Design review of a minibinder against a bacterial transposase IS200-like domain-containing protein

Target sequence: MLIKHRNSQRRIYLDNAVYFITFKTYGNFPYFKLPIFCDLFVEELMLCKTIKQFELYAYNVLYDHVHLLLKPRRKYNISKIIKSLKENASRDINYVITGRYNVGDTSTCRLHVRGFINECRKKFVNQYGTNQIHFPPFKWQQSFHDHVIRNEKDFANHYNYVVYNHQKHGLPENWKYTSLKP

Starting binder sequence: MVKENAKALGFTEEELEALLPWAREKMKRKAEEDREDGYSDEDESDFTENDVDLFVILLMILINLERKAAQ

A model of the two together, with the target as the first chain:
Amino acid sequence: MLIKHRNSQRRIYLDNAVYFITFKTYGNFPYFKLPIFCDLFVEELMLCKTIKQFELYAYNVLYDHVHLLLKPRRKYNISKIIKSLKENASRDINYVITGRYNVGDTSTCRLHVRGFINECRKKFVNQYGTNQIHFPPFKWQQSFHDHVIRNEKDFANHYNYVVYNHQKHGLPENWKYTSLKP
Amino acid sequence: MVKENAKALGFTEEELEALLPWAREKMKRKAEEDREDGYSDEDESDFTENDVDLFVILLMILINLERKAAQ
């Protein structure tokens, strides 16, 4: 059976719904073992939250995937939010890697993050230089997985899953890139 | 390109030859897990040998960083 995507199914946008979201790097490349990319991704997430005006309840950035718990607002559905987030993150991570933007990349206004991205680029070059190392370009796996939260118990279960997911994956106990507050 | 990166990162050809088949199997296993979870479309292309090379380059970079941090 040919289905467009369970993870990108169209016309299933519930008003006031809370979504549990997962998306992964292409090939499960563990790019987020580099704190520079974690820092950049979290900055992109917060900017996306501001621009797309969704409520963000939890996040965790694992080595090769991201979990979110969020609620869209009126103007932007879940697909538009995640597409924008993934595109902006991929574009800016690749700028940090290469120092260049691709000609065909669609960009949003970046004034709020421009200085941050340039600092990330500076740190990256300082650490990896332009010696004989070819750093692999960043790419997301297509689409994303979503689950609509059914009730308060389902919310609590997914909240805990998200904020502690680094423990399941053997990341450090003090993993910085979870939204769990100390 | 992968051989040049291995040399620059302090890996021998023997180490690289061990990493490549391991990476190929790991990428294949993870892709199978993703399909079983319904995350990705079955029609997505298989990984190329260039994809495997890039994956190994990233691993070697990460290992090199760990070696430097241990000093």

Every structure and every change in binding described here was computed, not measured.

The first round changed binder Leu65 to Glu in the third helix, where the leucine rested against target Tyr128. After this replacement, the binder was predicted to bind more tightly. Glu65 kept that contact and added a hydrogen bond to target Gln127, suggesting that this spot suited a side chain with a polar tip. The variant became the incumbent.

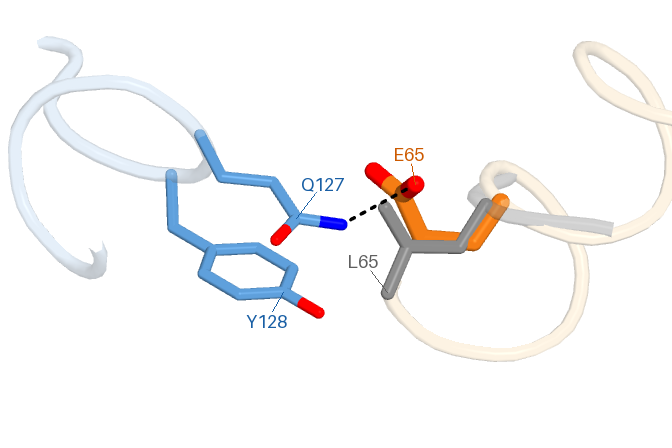
Binder Leu65 to Glu beside target Gln127 and Tyr128, with the old side chain gray, the new one orange and target residues blue. Here and below, any dashes link polar atoms that lie close in one sampled model; the discussion ignores those that don't recur across predictions.

Round two changed binder Met1 to Arg, Asp34 to His and Asp43 to Ser. Met1 touched target His134, Asp34 formed a salt bridge with target Lys24 and a hydrogen bond to Asn28, and Asp43 had no steady partner. The set badly hurt predicted binding and was dropped. Arg1 gained a hydrogen bond to target His134, and Ser43 stayed free. His34 lay against target Lys24 and His65 without either of the aspartate's polar bonds, a plausible but unisolated cause.

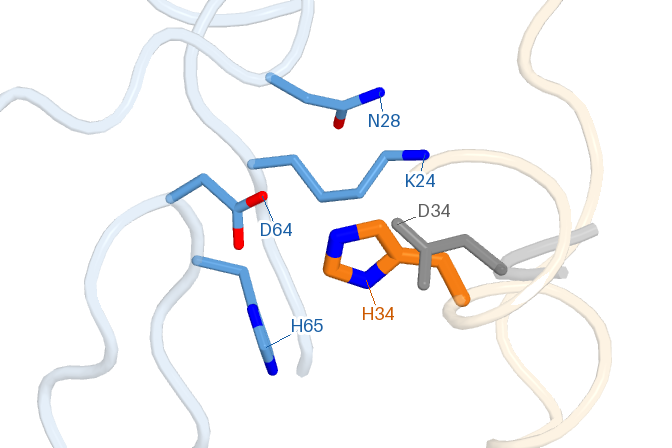
Binder Asp34 to His near target Lys24, Asn28, Asp64 and His65, with the old binder laid onto the new pose.

Round three changed binder Tyr39 to Glu and Leu62 to Trp. The loop residue Tyr39 lay against target Thr22, Lys24 and His145, while Leu62 met target Lys33 and Leu34. According to the model, the pair greatly diminished binding, so the incumbent stood. Glu39 formed a salt bridge with target Lys24 but left the ring's other partners, and Trp62 retained only target Lys33. The new charge pair apparently could not repay the lost packing.

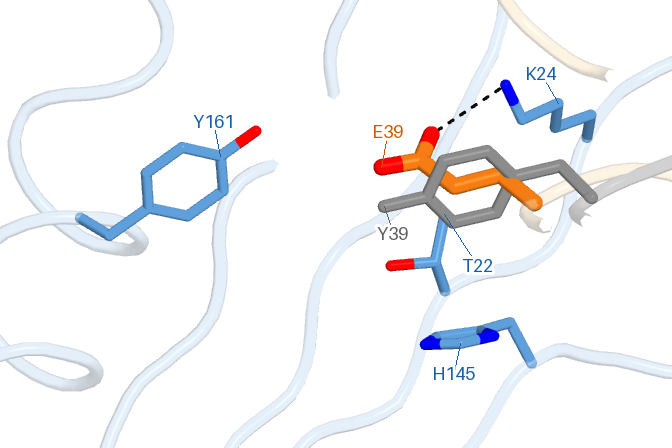
Binder Tyr39 to Glu with target Thr22, Lys24, His145 and Tyr161.

Round four changed binder Leu54 to Gln, Leu58 to Met and Leu59 to Asp, all in the third helix. Leu54 touched target Phe29 and Pro136, Leu58 nestled among those residues and Pro30, Tyr31 and Phe135, and Leu59 grazed target Pro30. With these introduced, predicted affinity fell sharply, and none was kept. Gln54 held its partners, but Met58 lost target Phe29 and Asp59 made no lasting contact. Poorer filling of the hydrophobic patch, or a charge beside it, may have been responsible.

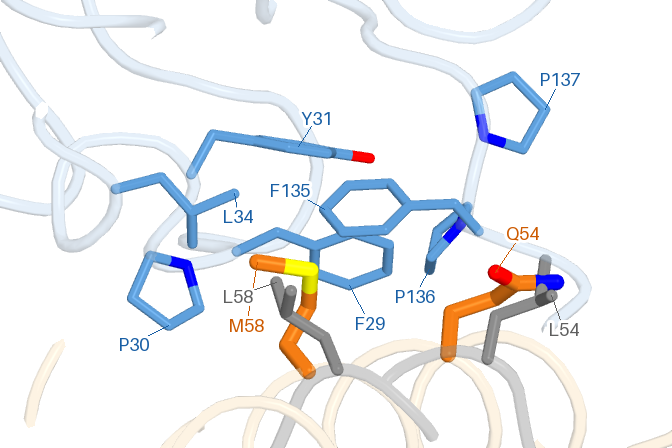
Binder Leu58 to Met and Leu54 to Gln among target Phe29, Pro30, Tyr31, Phe135 and Pro136.

Round five changed binder Asp41 to Thr, at a loop position touching target Gln141. Once this was introduced, the modelled binder was neither tighter nor weaker. Thr41 instead met target Ser143 and hydrogen-bonded to the backbone of Gln142, probably an even exchange along a polar surface. Asp41 stayed.

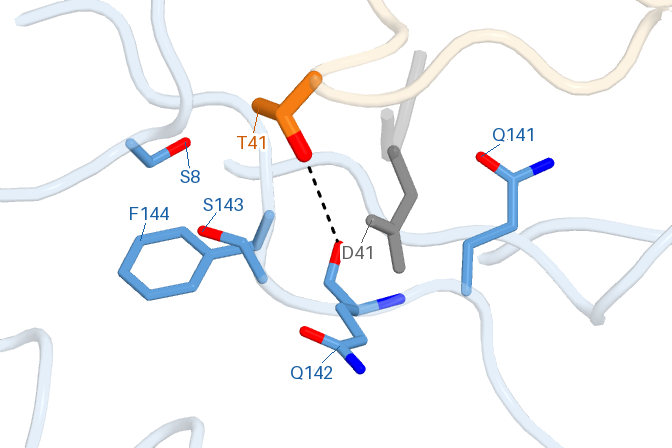
Binder Asp41 to Thr beside target Gln141, Gln142 and Ser143.

Round six changed binder Leu59 to Val, where the leucine only brushed target Pro30. Compared with the incumbent, this produced about equivalent predicted binding. Val59 had no steady partner, so the original contact probably contributed little. The replacement was not adopted.

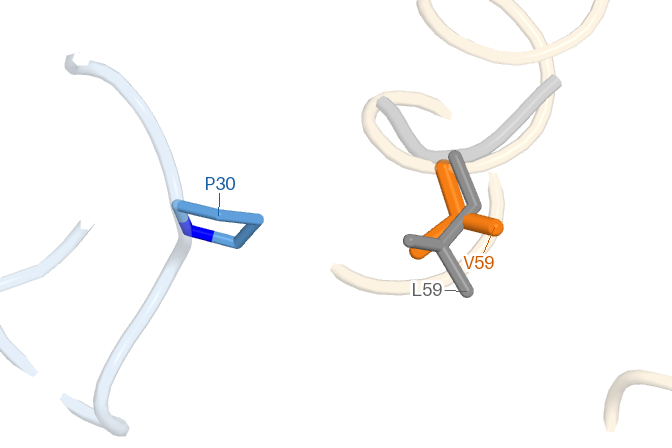
Binder Leu59 to Val near target Pro30.

Round seven changed binder Leu54 to Tyr, Ile61 to Met and Leu62 to Asp. On the target, Leu54 contacted Phe29 and Pro136, Ile61 contacted Tyr128, Ile133 and Phe135, and Leu62 contacted Lys33 and Leu34. After these replacements, the binder was predicted to bind far more loosely, and the set was discarded. The model could not place it reliably, so no new contacts could be read. Adding bulk and charge to a hydrophobic face may have spoiled the fit.

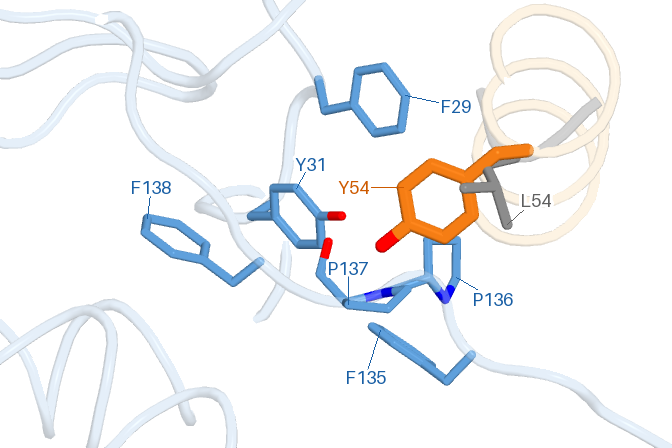
Binder Leu54 to Tyr near target Phe29, Phe135 and Pro136, with the variant laid onto the earlier design's pose.

Round eight changed binder Asp34 to Asn and Asp37 to Glu in the second helix. Asp34 bonded to target Lys24 and Asn28, whereas Asp37 had no regular partner. Together they helped predicted binding and gave a new incumbent. Asn34 hydrogen-bonded to both target residues, and the longer Glu37 took over the salt bridge to Lys24. Binder Lys30 also no longer sat close to that like-charged lysine. The pair seemed to serve this polar site better, though neither was tested alone.

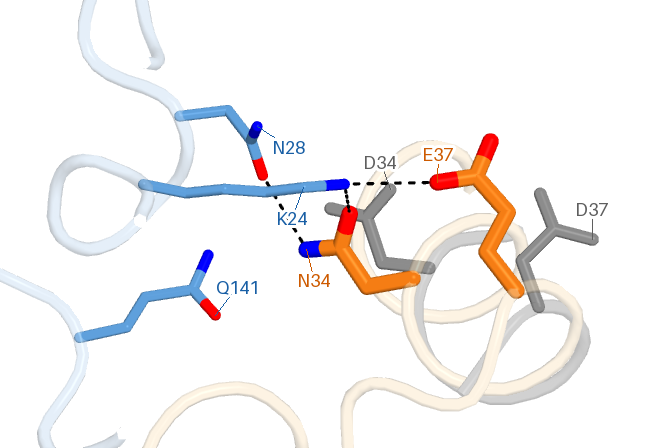
Binder Asp34 to Asn and Asp37 to Glu with target Lys24, Asn28 and Gln141.

Round nine changed binder Glu44 to Tyr, Asp51 to His and Ile57 to Val. Glu44 touched target Tyr26 and Gln141 and hydrogen-bonded to the Gly27 backbone, Asp51 hydrogen-bonded to target Tyr26, and Ile57 met target Pro136. The model indicated greatly diminished binding, leaving the incumbent in place. Val57 kept its partner, but Tyr44 and His51 lost the hydrogen bonds, and binder Phe47 slipped off target Tyr26. A loosened hold around that tyrosine was a likely contributor.

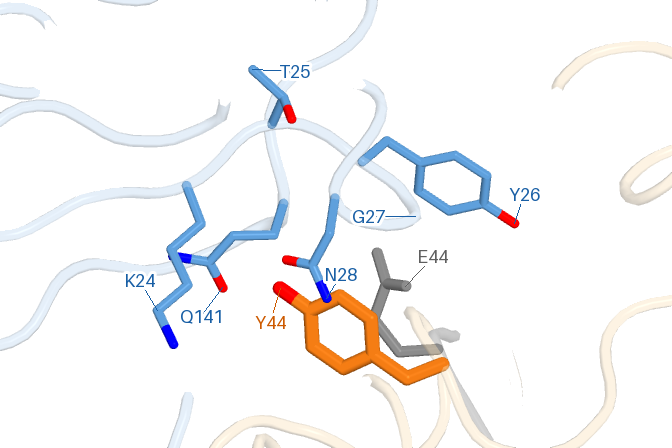
Binder Glu44 to Tyr beside target Tyr26, Gly27 and Gln141.

Round ten changed binder Glu44 to Asp, Leu54 to Ala and Leu62 to Ile. Their target partners had been Tyr26, Gly27 and Gln141 for Glu44, Phe29 and Pro136 for Leu54, and Lys33 and Leu34 for Leu62. With these introduced, predicted affinity held roughly steady, and the set was not kept. Asp44 only skimmed target Gln141, Ala54 retained both partners, and Ile62 added target Pro30. Gains may have offset losses, but neither Glu44 nor Leu54 looked essential.

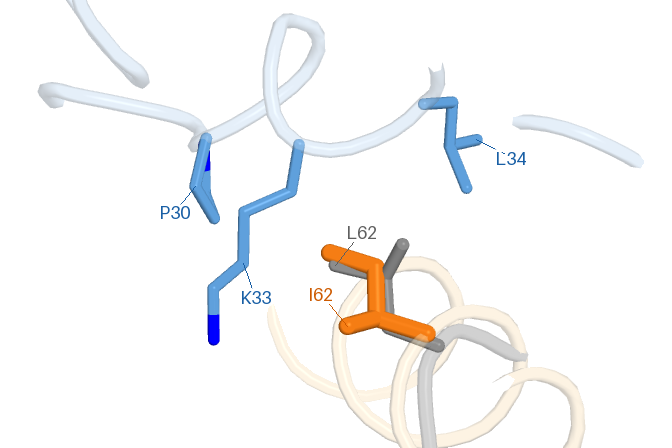
Binder Leu62 to Ile with target Pro30, Lys33 and Leu34.

Round eleven changed binder Leu54 to Gln alone, at its contact with target Phe29 and Pro136. Once this was introduced, the binder was expected to be about as tight as before, and the incumbent remained. Gln54 touched the same residues, perhaps using its carbon stem for packing. This pointed to the replacements at binder positions 58 and 59 as the likelier trouble in round four.

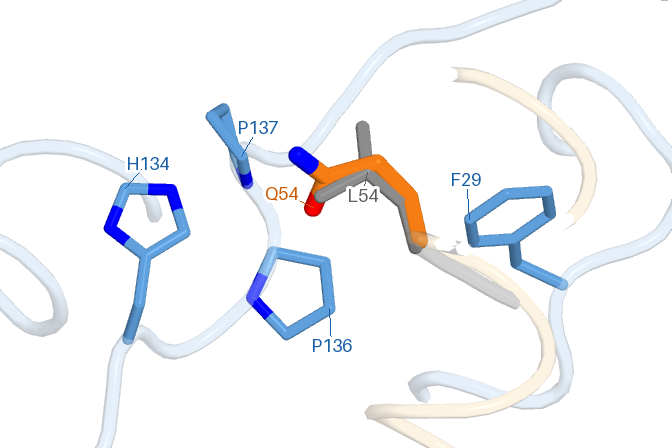
Binder Leu54 to Gln beside target Phe29 and Pro136.

Round twelve changed binder Ala8 to Arg, Met27 to Leu and Leu58 to Trp. Ala8 touched target Gln132, Met27 grazed target Gly27 and Phe29, and Leu58 occupied the patch around target Tyr31 and Phe135. Against the incumbent, these produced much looser predicted binding and were dropped. Arg8 added a hydrogen bond to the target Gln132 backbone, Leu27 met its partners more fully, and Trp58 reached target Leu34 and Phe37 while losing Pro30. The contacts did not explain the drop, although tryptophan may have been too bulky.

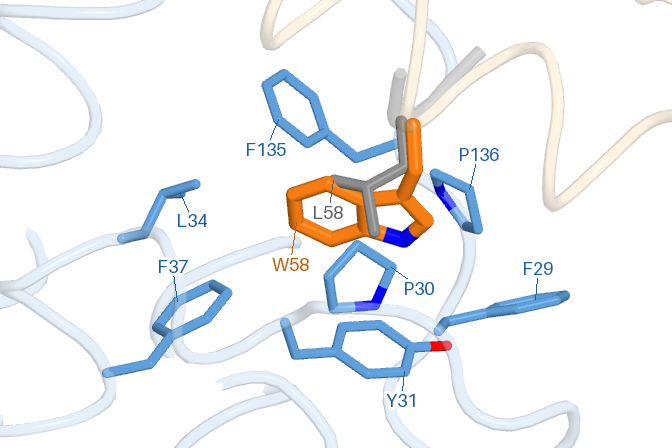
Binder Leu58 to Trp among target Phe29, Pro30, Tyr31, Leu34, Phe37, Phe135 and Pro136.

Round thirteen changed binder Tyr39 to Phe, Leu54 to Gln and Leu62 to Ile. On the target, Tyr39 met Thr22, Lys24 and His145, Leu54 met Phe29 and Pro136, and Leu62 met Lys33 and Leu34. After these replacements, the binder was predicted to bind more tightly and became the incumbent. All those contacts survived, while Phe39 added target Phe144 and Ile62 added target Pro30. Since Gln54 alone had been neutral, fuller nonpolar packing at the other positions was a reasonable explanation, though their shares were unresolved.

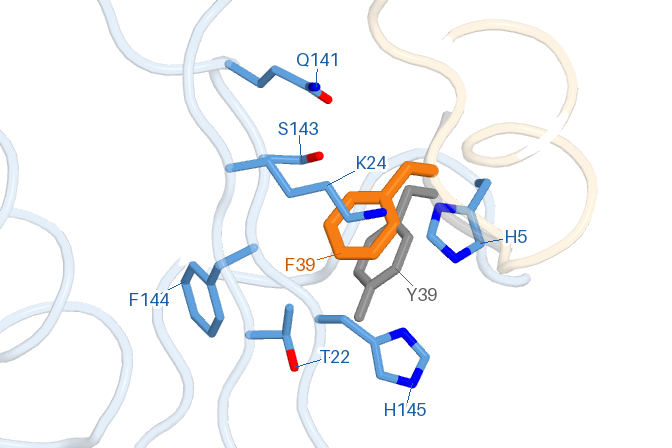
Binder Tyr39 to Phe with target Thr22, Lys24, Phe144 and His145.

Round fourteen changed binder Phe39 to Gln and Ile62 to Tyr. Phe39 lay against target Thr22, Lys24, Phe144 and His145, and Ile62 against target Pro30, Lys33 and Leu34. The pair severely hurt computed binding and was set aside. Gln39 retained only target Lys24, now with a hydrogen bond. Tyr62 hydrogen-bonded to the target backbone at Pro30 and Tyr31 but lost Leu34. As in round three, polar bonds seemed a poor substitute for close packing.

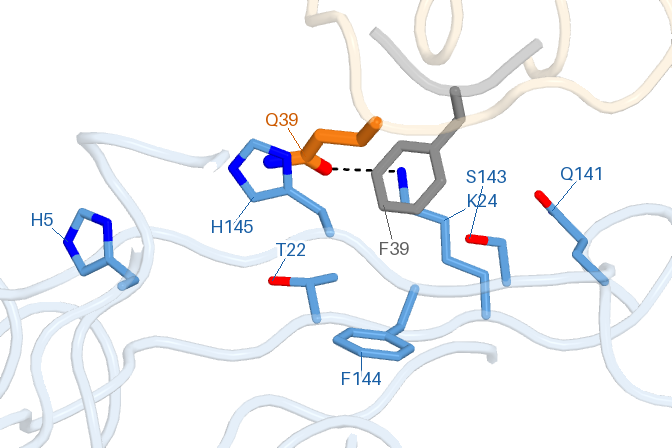
Binder Phe39 to Gln with target Thr22, Lys24, Phe144 and His145.

Round fifteen changed binder Lys26 to Phe and Ser40 to Val, neither of which had a steady target contact. By the model's account, they had little effect on binding, and neither was retained. Phe26 stayed off the target and Val40 touched target Arg6, while binder Lys30 lost a salt bridge to target Asp64. These shifts were probably minor or cancelled out.

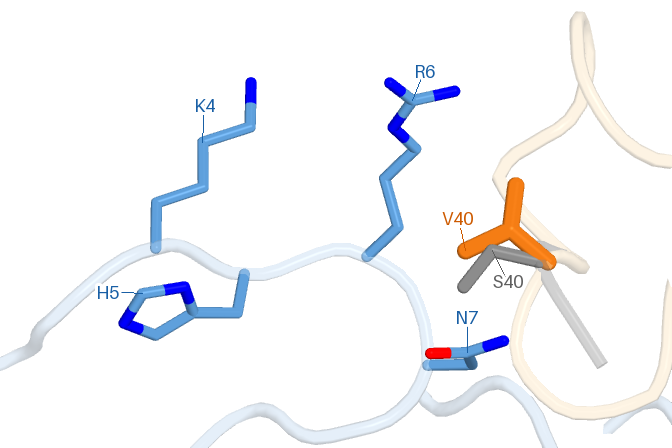
Binder Ser40 to Val near target Lys4, His5, Arg6 and Asn7.

Round sixteen changed binder Glu17 to Gln and Asp43 to Glu, both without lasting target partners. With these introduced, computed affinity stayed about level. The new side chains found no partners either, as might be expected of conservative changes outside the contact surface. The incumbent was unchanged.

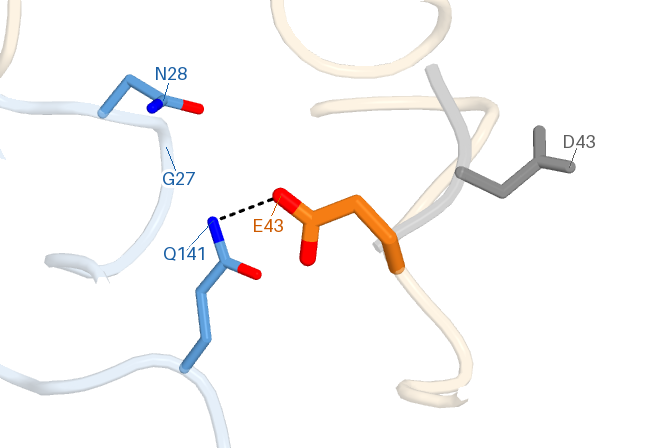
Binder Asp43 to Glu near target Gly27, Asn28 and Gln141, with the old binder laid onto the new pose.

Round seventeen changed binder Leu9 to Tyr, Ser40 to Tyr and Phe47 to Met. Leu9 touched target Ile133, Ser40 had no steady partner, and Phe47 covered target Tyr26 and Gly27. Once these were introduced, the binder was predicted to be weaker, and they were not kept. Tyr9 hydrogen-bonded to target Gln132 instead, Tyr40 brushed target Asn7 and Ser143, and Met47 retained only target Tyr26. Binder Asn5 and Ile61 also lost target Ile133, so uncovering that hydrophobic residue may have mattered.

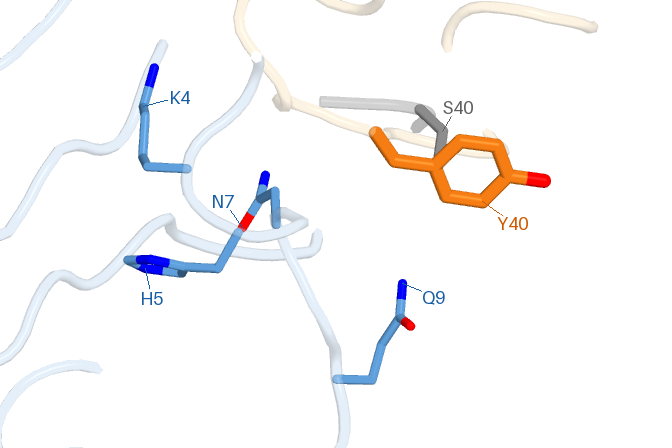
Binder Ser40 to Tyr near target Lys4, His5, Asn7 and Gln9.

The best design overall was the one from round thirteen, carrying Asp34 to Asn, Asp37 to Glu, Tyr39 to Phe, Leu54 to Gln, Leu62 to Ile and Leu65 to Glu. It was predicted to bind far better than the start, with a confidently modelled interface.

Final binder sequence: MVKENAKALGFTEEELEALLPWAREKMKRKAEENREEGFSDEDESDFTENDVDQFVILLMIIINEERKAAQ

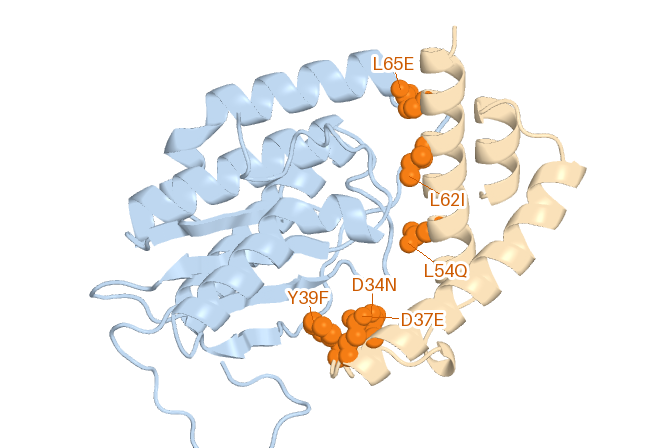
The whole final complex, with the target pale blue, the binder pale orange and side chains that differ from the start as orange spheres.

The predictions favored a binder whose third helix covered the target's hydrophobic surface around Phe29, Pro30, Tyr31, Leu34, Ile133 and Phe135, using Phe55, Leu58, Ile61 and Leu or Ile at position 62. They also favored an aromatic ring at binder position 39, against target Thr22, Lys24, Phe144 and His145. Polar side chains fitted where they could bond without giving up packing: binder Asn34 and Glu37 at target Lys24 and Asn28, and binder Glu65 at target Gln127. Binder Phe47 and Asp51 at target Tyr26, and binder Leu9 at target Ile133, looked worth preserving, while binder positions 17, 26, 41, 43 and 54 tolerated some change.

The predictions disfavored sets that put Glu or Gln at binder position 39, Met or Trp at 58, an aromatic or acid at 62, or His at 34 or 51. Those warnings all came from combined replacements, but a recurring pattern was that a new hydrogen bond or salt bridge did not rescue a design that had lost close packing.